Mutating an antibody Fv against an Actinomycetes cupin domain-containing protein

The target was a cupin domain-containing protein from Actinomycetes.

Target sequence, possibly one domain of the protein: MSMSTVYFSPGARTYWHRHELGQLLTITSGEGLVVSRDGAIARVRAGDMVWTSPGEEHWHGACSDTFLVHNSATIGATEWLEEVDGEDYERASLRQQG

Starting Fv, numbered sequentially along each chain: VH: QVQLVQSGAEVKKPGSSVKVSCKASGGNFKILKISWVRQAPGQGLEWMGWIKPYTGKTNYAQKFQGRVIITADESSNTAYMELNSLKSEDTAVYYCAKKPIPSEGGIYNDRDPPLDIWGQGTMVTVSS VL: DIVLTQTPLSLPVSLGDQASISCRSSQSLLDSNGNNYLHWYLQKPGQSPKLLIYKASNRASGVPDRFSGSGSGTDFTLKISRVEAEDLGVYFCSQTYQLSPLTFGAGTKLELK

All structures and binding effects described here were computed, and none was measured in a laboratory.

The first round paired heavy-chain K52N with P100R and came out far behind the starting design in the prediction. Heavy-chain K52, in CDR-H2, had rested against target E82, hydrogen-bonded to the backbone of target E83 and formed salt bridges with target D85 and D88. Heavy-chain P100, in CDR-H3, had no consistent contact. The mutant could not be placed reliably on the target, so losing a lysine beside that acidic stretch is only a plausible cause. The starting Fv remained the working design.

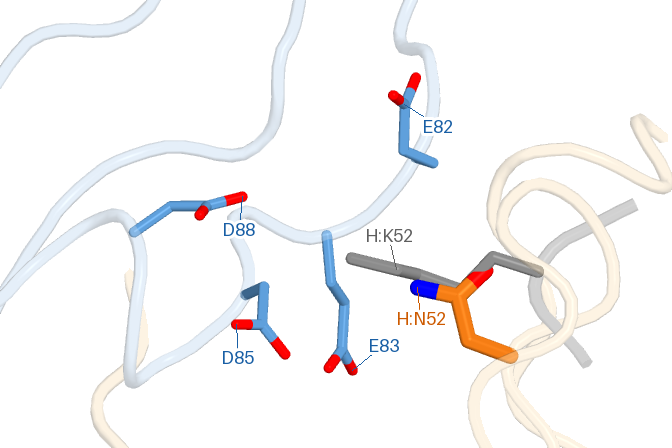
Heavy-chain K52N is shown with the old side chain in gray, the new one in orange, and target E82, E83, D85 and D88 in blue. Here and below, any dashes link polar atoms that lie close in one sampled model; the text goes by what most predictions agree on, which may be fewer bonds.

Round two, heavy-chain N109K in CDR-H3, was predicted to strengthen binding. The asparagine had only grazed the target loop from S9 to R13. The lysine hydrogen-bonded to the backbone of target P10 and lay against target G11 and A12, so its longer reach probably helped. Although heavy-chain K52 lost its salt bridge to target D88, N109K joined the working design.

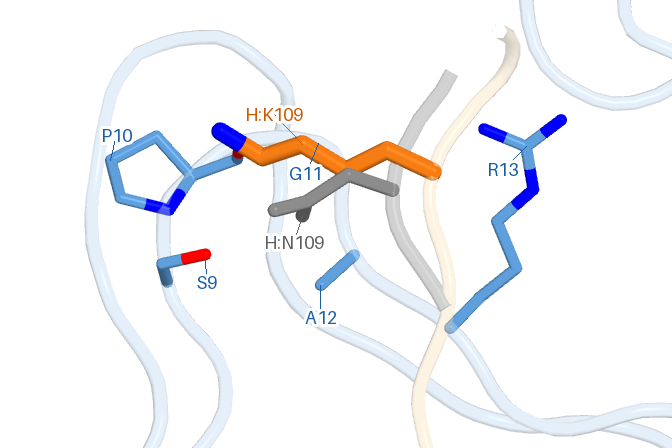
Heavy-chain N109K is shown beside target S9 through R13.

Round three combined heavy-chain I31T in CDR-H1 with Y54F in CDR-H2, and predicted affinity was lower. Threonine kept the isoleucine's contacts with target Y15 and L81 and added target W80. Phenylalanine sat against target L81 and E82 but lacked the hydroxyl that had hydrogen-bonded to target E57. That bond was a likely loss to matter, though the two mutations were not separated. Neither was kept.

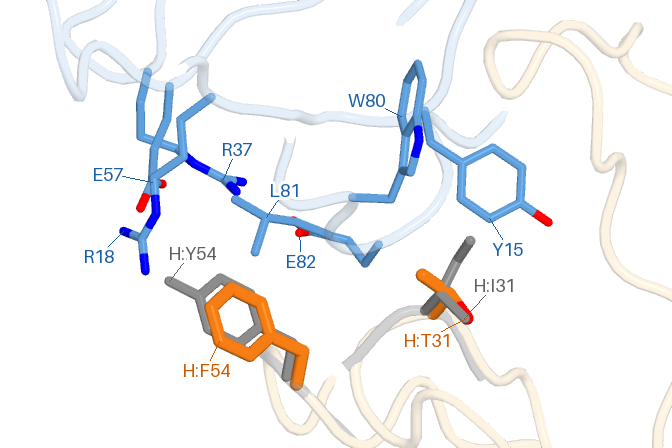
Heavy-chain Y54F and I31T appear with target residues including Y15, E57, W80, L81 and E82.

In round four, heavy-chain K99D and I101L, both in CDR-H3, were predicted to weaken binding greatly. The lysine's salt bridge with target E83 gave way to two negative charges close together, while leucine hardly reached target Y15, where isoleucine had packed. Heavy-chain N28 also lost its hydrogen bond to the backbone of target W80. Repulsion and looser packing could both have contributed, and the pair was dropped.

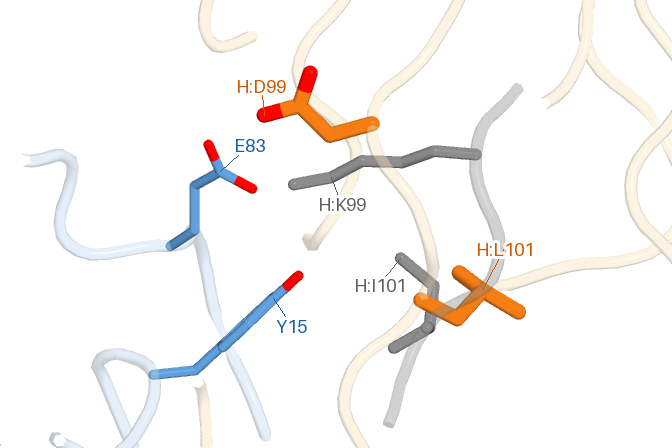
Heavy-chain K99D and I101L are drawn with target Y15 and E83.

Heavy-chain P102G and Y108L, the CDR-H3 mutations of round five, came out far behind in the prediction. Glycine exchanged the proline's packing against target Y15 for a backbone hydrogen bond. Leucine retained the tyrosine's backbone bond with target R13, but lost its packing against target T14 and V84 and its hydrogen bond to the latter's backbone. A floppier loop covering less surface may explain the result. The working design did not change.

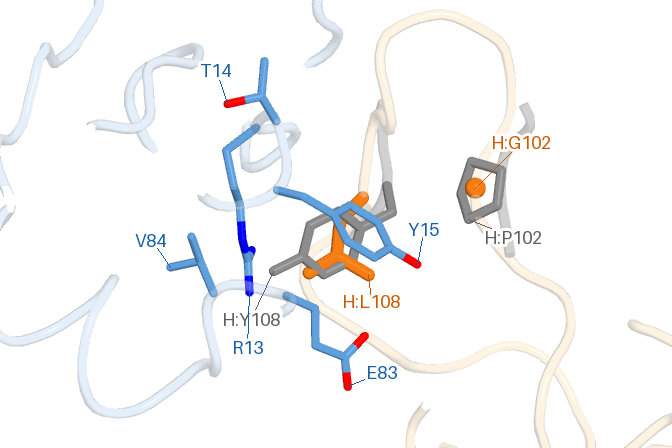
Heavy-chain Y108L and P102G are shown with target R13, T14, Y15, E83 and V84.

Round six introduced heavy-chain G105P and G106M in CDR-H3, and predicted affinity was higher. Both glycines had made only glancing contact. Proline now lay against target Y15 and W80 and made a backbone-to-backbone hydrogen bond with Y15, while methionine covered target F8 and T14. Nonpolar side chains plausibly suited this aromatic surface. The loop also shifted, with heavy-chain I107 taking over the backbone bond to target R13 from heavy-chain Y108. Both mutations were carried forward.

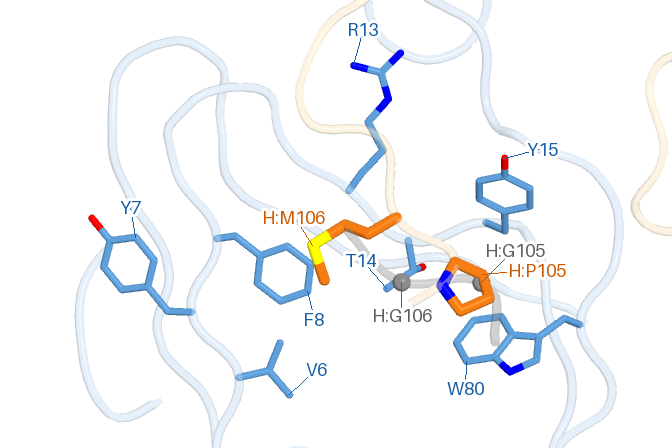
Heavy-chain G106M and G105P appear with target residues including F8, T14, Y15 and W80.

In round seven, heavy-chain K52L was predicted to weaken binding. Leucine packed against target E82 and E83, but could supply neither the lysine's hydrogen bond to the E83 backbone nor its salt bridge with target D85. This single mutation suggested that packing was no substitute for a charged hydrogen-bond donor here, and the lysine stayed.

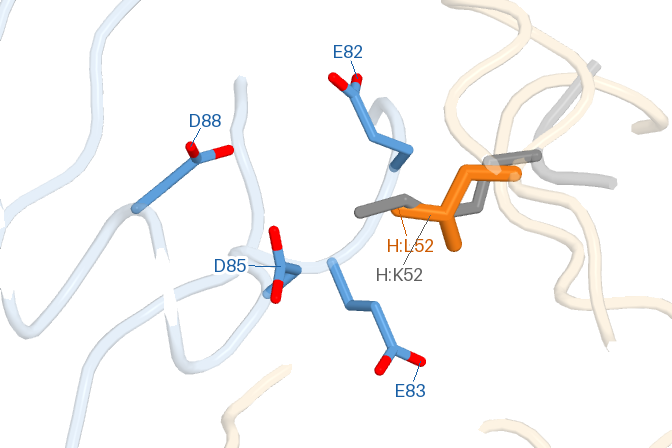
Heavy-chain K52L is drawn with target E82, E83, D85 and D88.

With heavy-chain Y54P in round eight, predicted affinity was far lower. In the working design, the tyrosine hydrogen-bonded to target R18 and E57 and leaned on target E57 and L81. Proline contacted only target E82, and heavy-chain K30 lost its packing against target L81. Those losses probably accounted for much of the drop, although proline may also have strained CDR-H2. It was discarded.

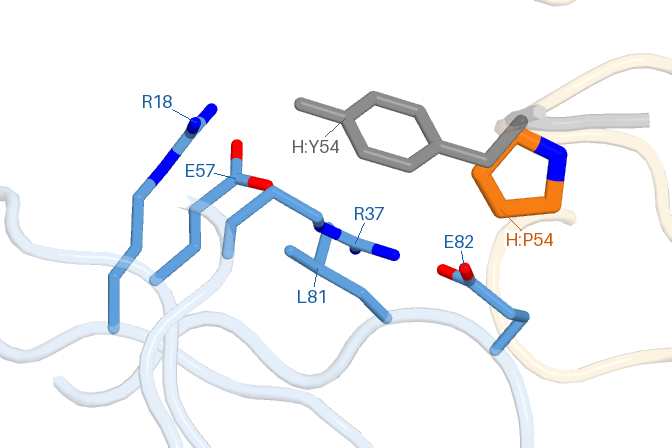
Heavy-chain Y54P is shown with target R18, R37, E57, L81 and E82.

Round nine, heavy-chain I107L in CDR-H3, came out behind in the prediction. Leucine preserved the backbone bond and packing with target R13, but gave up the isoleucine's contacts with target Y15, E83 and V84. Because the two side chains are isomers, the position of the branch seemed to decide the fit. Isoleucine was retained.

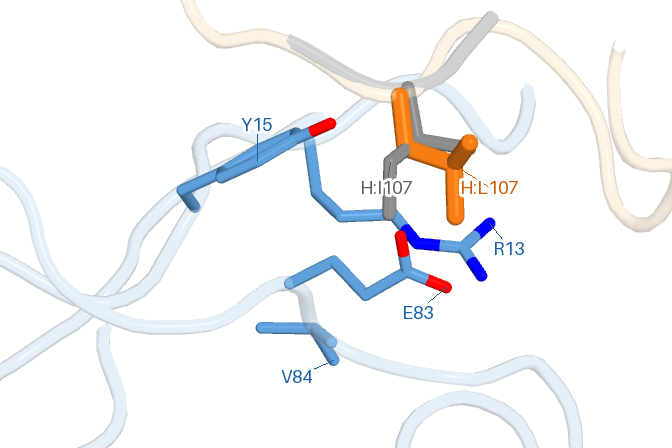
Heavy-chain I107L appears with target R13, Y15, E83 and V84.

Heavy-chain I31S and D110Q, tried together in round ten, were predicted to weaken binding. Serine still touched target Y15 and traded packing against target L81 for hydrogen bonds to the backbone of target W80 and L81. In CDR-H3, neutral glutamine only brushed target R13, the aspartate's salt-bridge partner. The new bonds apparently did not repay the losses, and neither mutation was adopted.

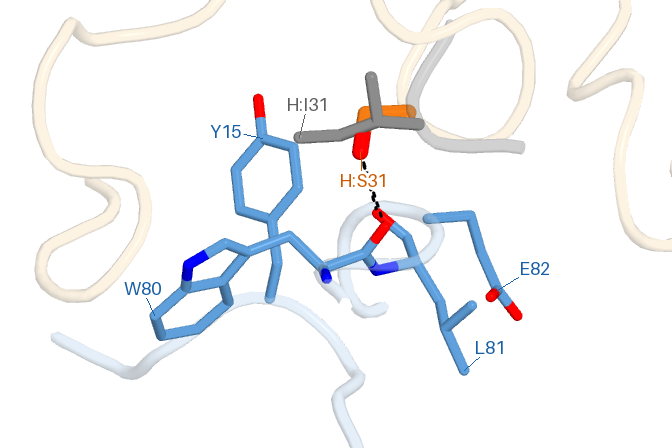
Heavy-chain I31S is drawn with target Y15, W80, L81 and E82.

Round eleven paired heavy-chain Y54Q with M106I, giving much lower predicted affinity. Glutamine lay against target L81 and E82 without the tyrosine's hydrogen bonds to target R18 and E57. Isoleucine contacted target F8 and T14, as methionine had. The contacts pointed toward Y54Q, though a cost from M106I could not be excluded. Both were set aside.

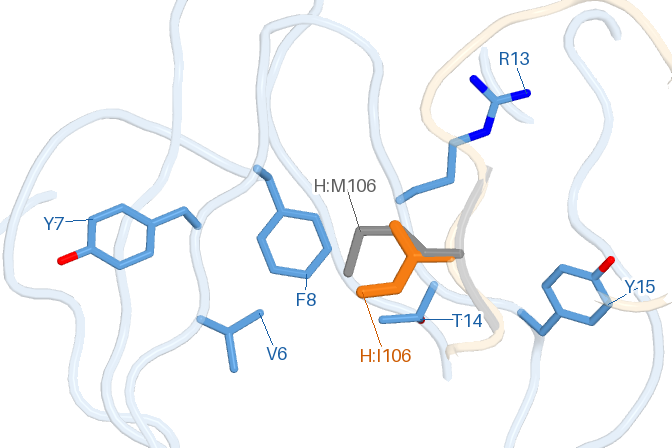
Heavy-chain M106I is shown with target V6, Y7, F8, R13, T14 and Y15.

Heavy-chain Y108F in round twelve left predicted affinity essentially unchanged. After the earlier loop shift, the tyrosine merely skimmed target S9 and A12. Phenylalanine made a backbone bond with target R13 and packed against target R13, Y15 and E83, while heavy-chain I107 lost its contact with target E83. The contacts did not clearly explain the lack of a gain, and the working design kept tyrosine.

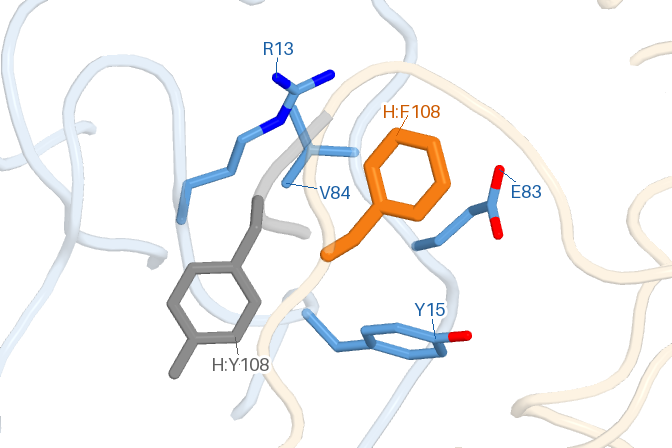
Heavy-chain Y108F appears with target R13, Y15, E83 and V84, with the old binder overlaid on the new pose.

In round thirteen, heavy-chain P105R and Y108R came out ahead in the prediction. Heavy-chain R105 kept the backbone bond with target Y15 and the packing against target W80, but no longer packed against Y15, which heavy-chain I101 now contacted again. Heavy-chain R108 stayed peripheral, like the tyrosine. Neither arginine formed a salt bridge, so the contacts left the gain unexplained, although extra positive charge may have suited this acidic target. Both entered the working design.

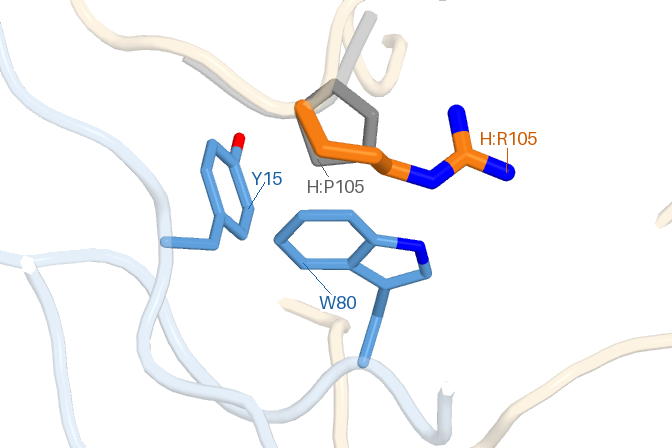
Heavy-chain P105R is drawn with target Y15 and W80.

Round fourteen, heavy-chain K33H with Y54H, was predicted to weaken binding sharply. In CDR-H1, the lysine's salt bridge with target E83 became a faint contact, consistent with histidine being shorter and mostly neutral. Heavy-chain H54 packed against target L81 and E82 but lost the hydrogen bond to target E57. Either loss could have mattered, and the pair was rejected.

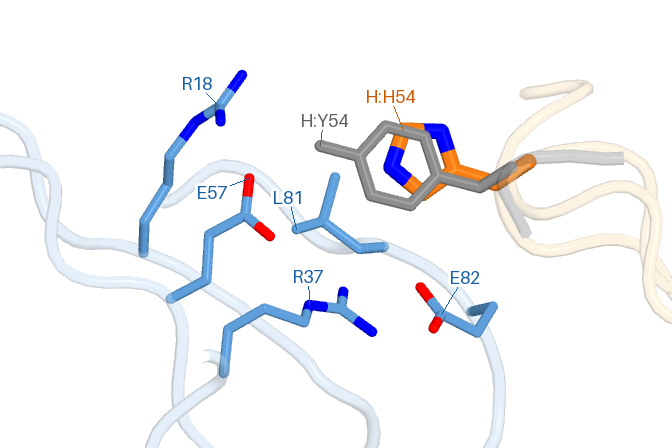
Heavy-chain Y54H is shown with target R18, R37, E57, L81 and E82.

Heavy-chain P102V in round fifteen came out far behind in the prediction. Proline had rested against target Y15, whereas valine found no lasting contact. Heavy-chain R105 also lost its backbone bond to target Y15, and heavy-chain K57 its salt bridge to target E87. Proline may have held CDR-H3 in shape, which would also fit the earlier round containing P102G. It stayed in place.

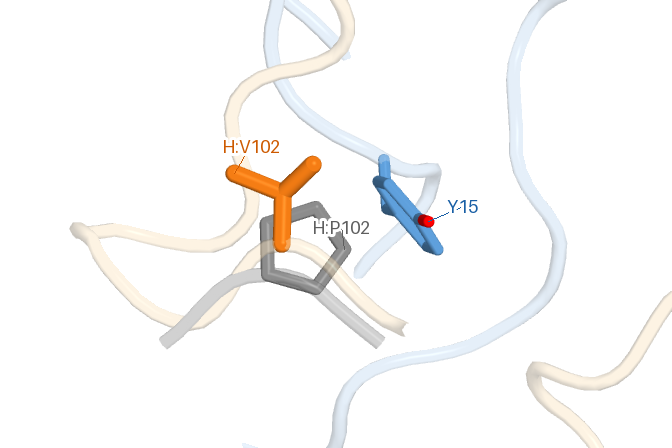
Heavy-chain P102V appears beside target Y15.

The best design overall carried heavy-chain G105R, G106M, Y108R and N109K, with the light-chain sequence unchanged. Its interface was modelled with confidence, and its predicted affinity was far higher than that of the starting Fv.

Final Fv: VH: QVQLVQSGAEVKKPGSSVKVSCKASGGNFKILKISWVRQAPGQGLEWMGWIKPYTGKTNYAQKFQGRVIITADESSNTAYMELNSLKSEDTAVYYCAKKPIPSERMIRKDRDPPLDIWGQGTMVTVSS VL: DIVLTQTPLSLPVSLGDQASISCRSSQSLLDSNGNNYLHWYLQKPGQSPKLLIYKASNRASGVPDRFSGSGSGTDFTLKISRVEAEDLGVYFCSQTYQLSPLTFGAGTKLELK

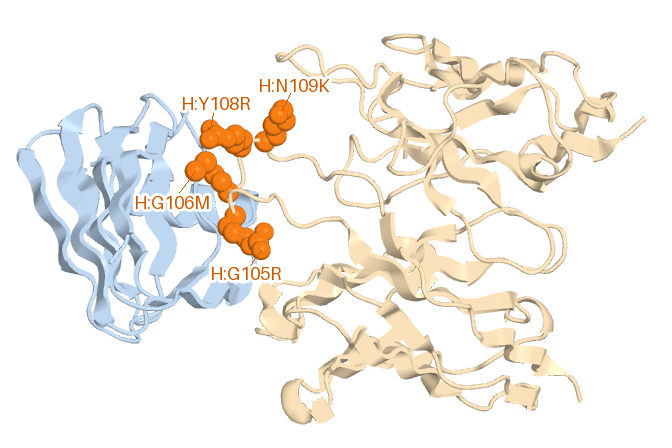
The whole final complex is shown with the target in pale blue, the binder in pale orange and the side chains that differ from the start as orange spheres.

For this target, the predictions favored positive charge facing its acidic residues: heavy-chain K33 and K99 at target E83, and heavy-chain K52 and K57 along target D85 to D88. Heavy-chain D110 supplied the opposite charge for target R13. Tyrosine was preferred at heavy-chain 54, where it both packed against target L81 and hydrogen-bonded to target E57. Around target Y15, the favored design kept nonpolar heavy-chain I31, I101, P102 and I107, with single mutations supporting the last two.

The predicted gains came from CDR-H3 positions that had made little contact when mutated. They favored lysine at heavy-chain 109 and, as parts of paired changes, methionine at heavy-chain 106 against target F8 and arginines at heavy-chain 105 and 108, the former against target W80. The predictions argued against removing or reversing the salt-bridging charges, replacing heavy-chain Y54 or P102, and assuming that leucine can stand in for a closely fitted isoleucine.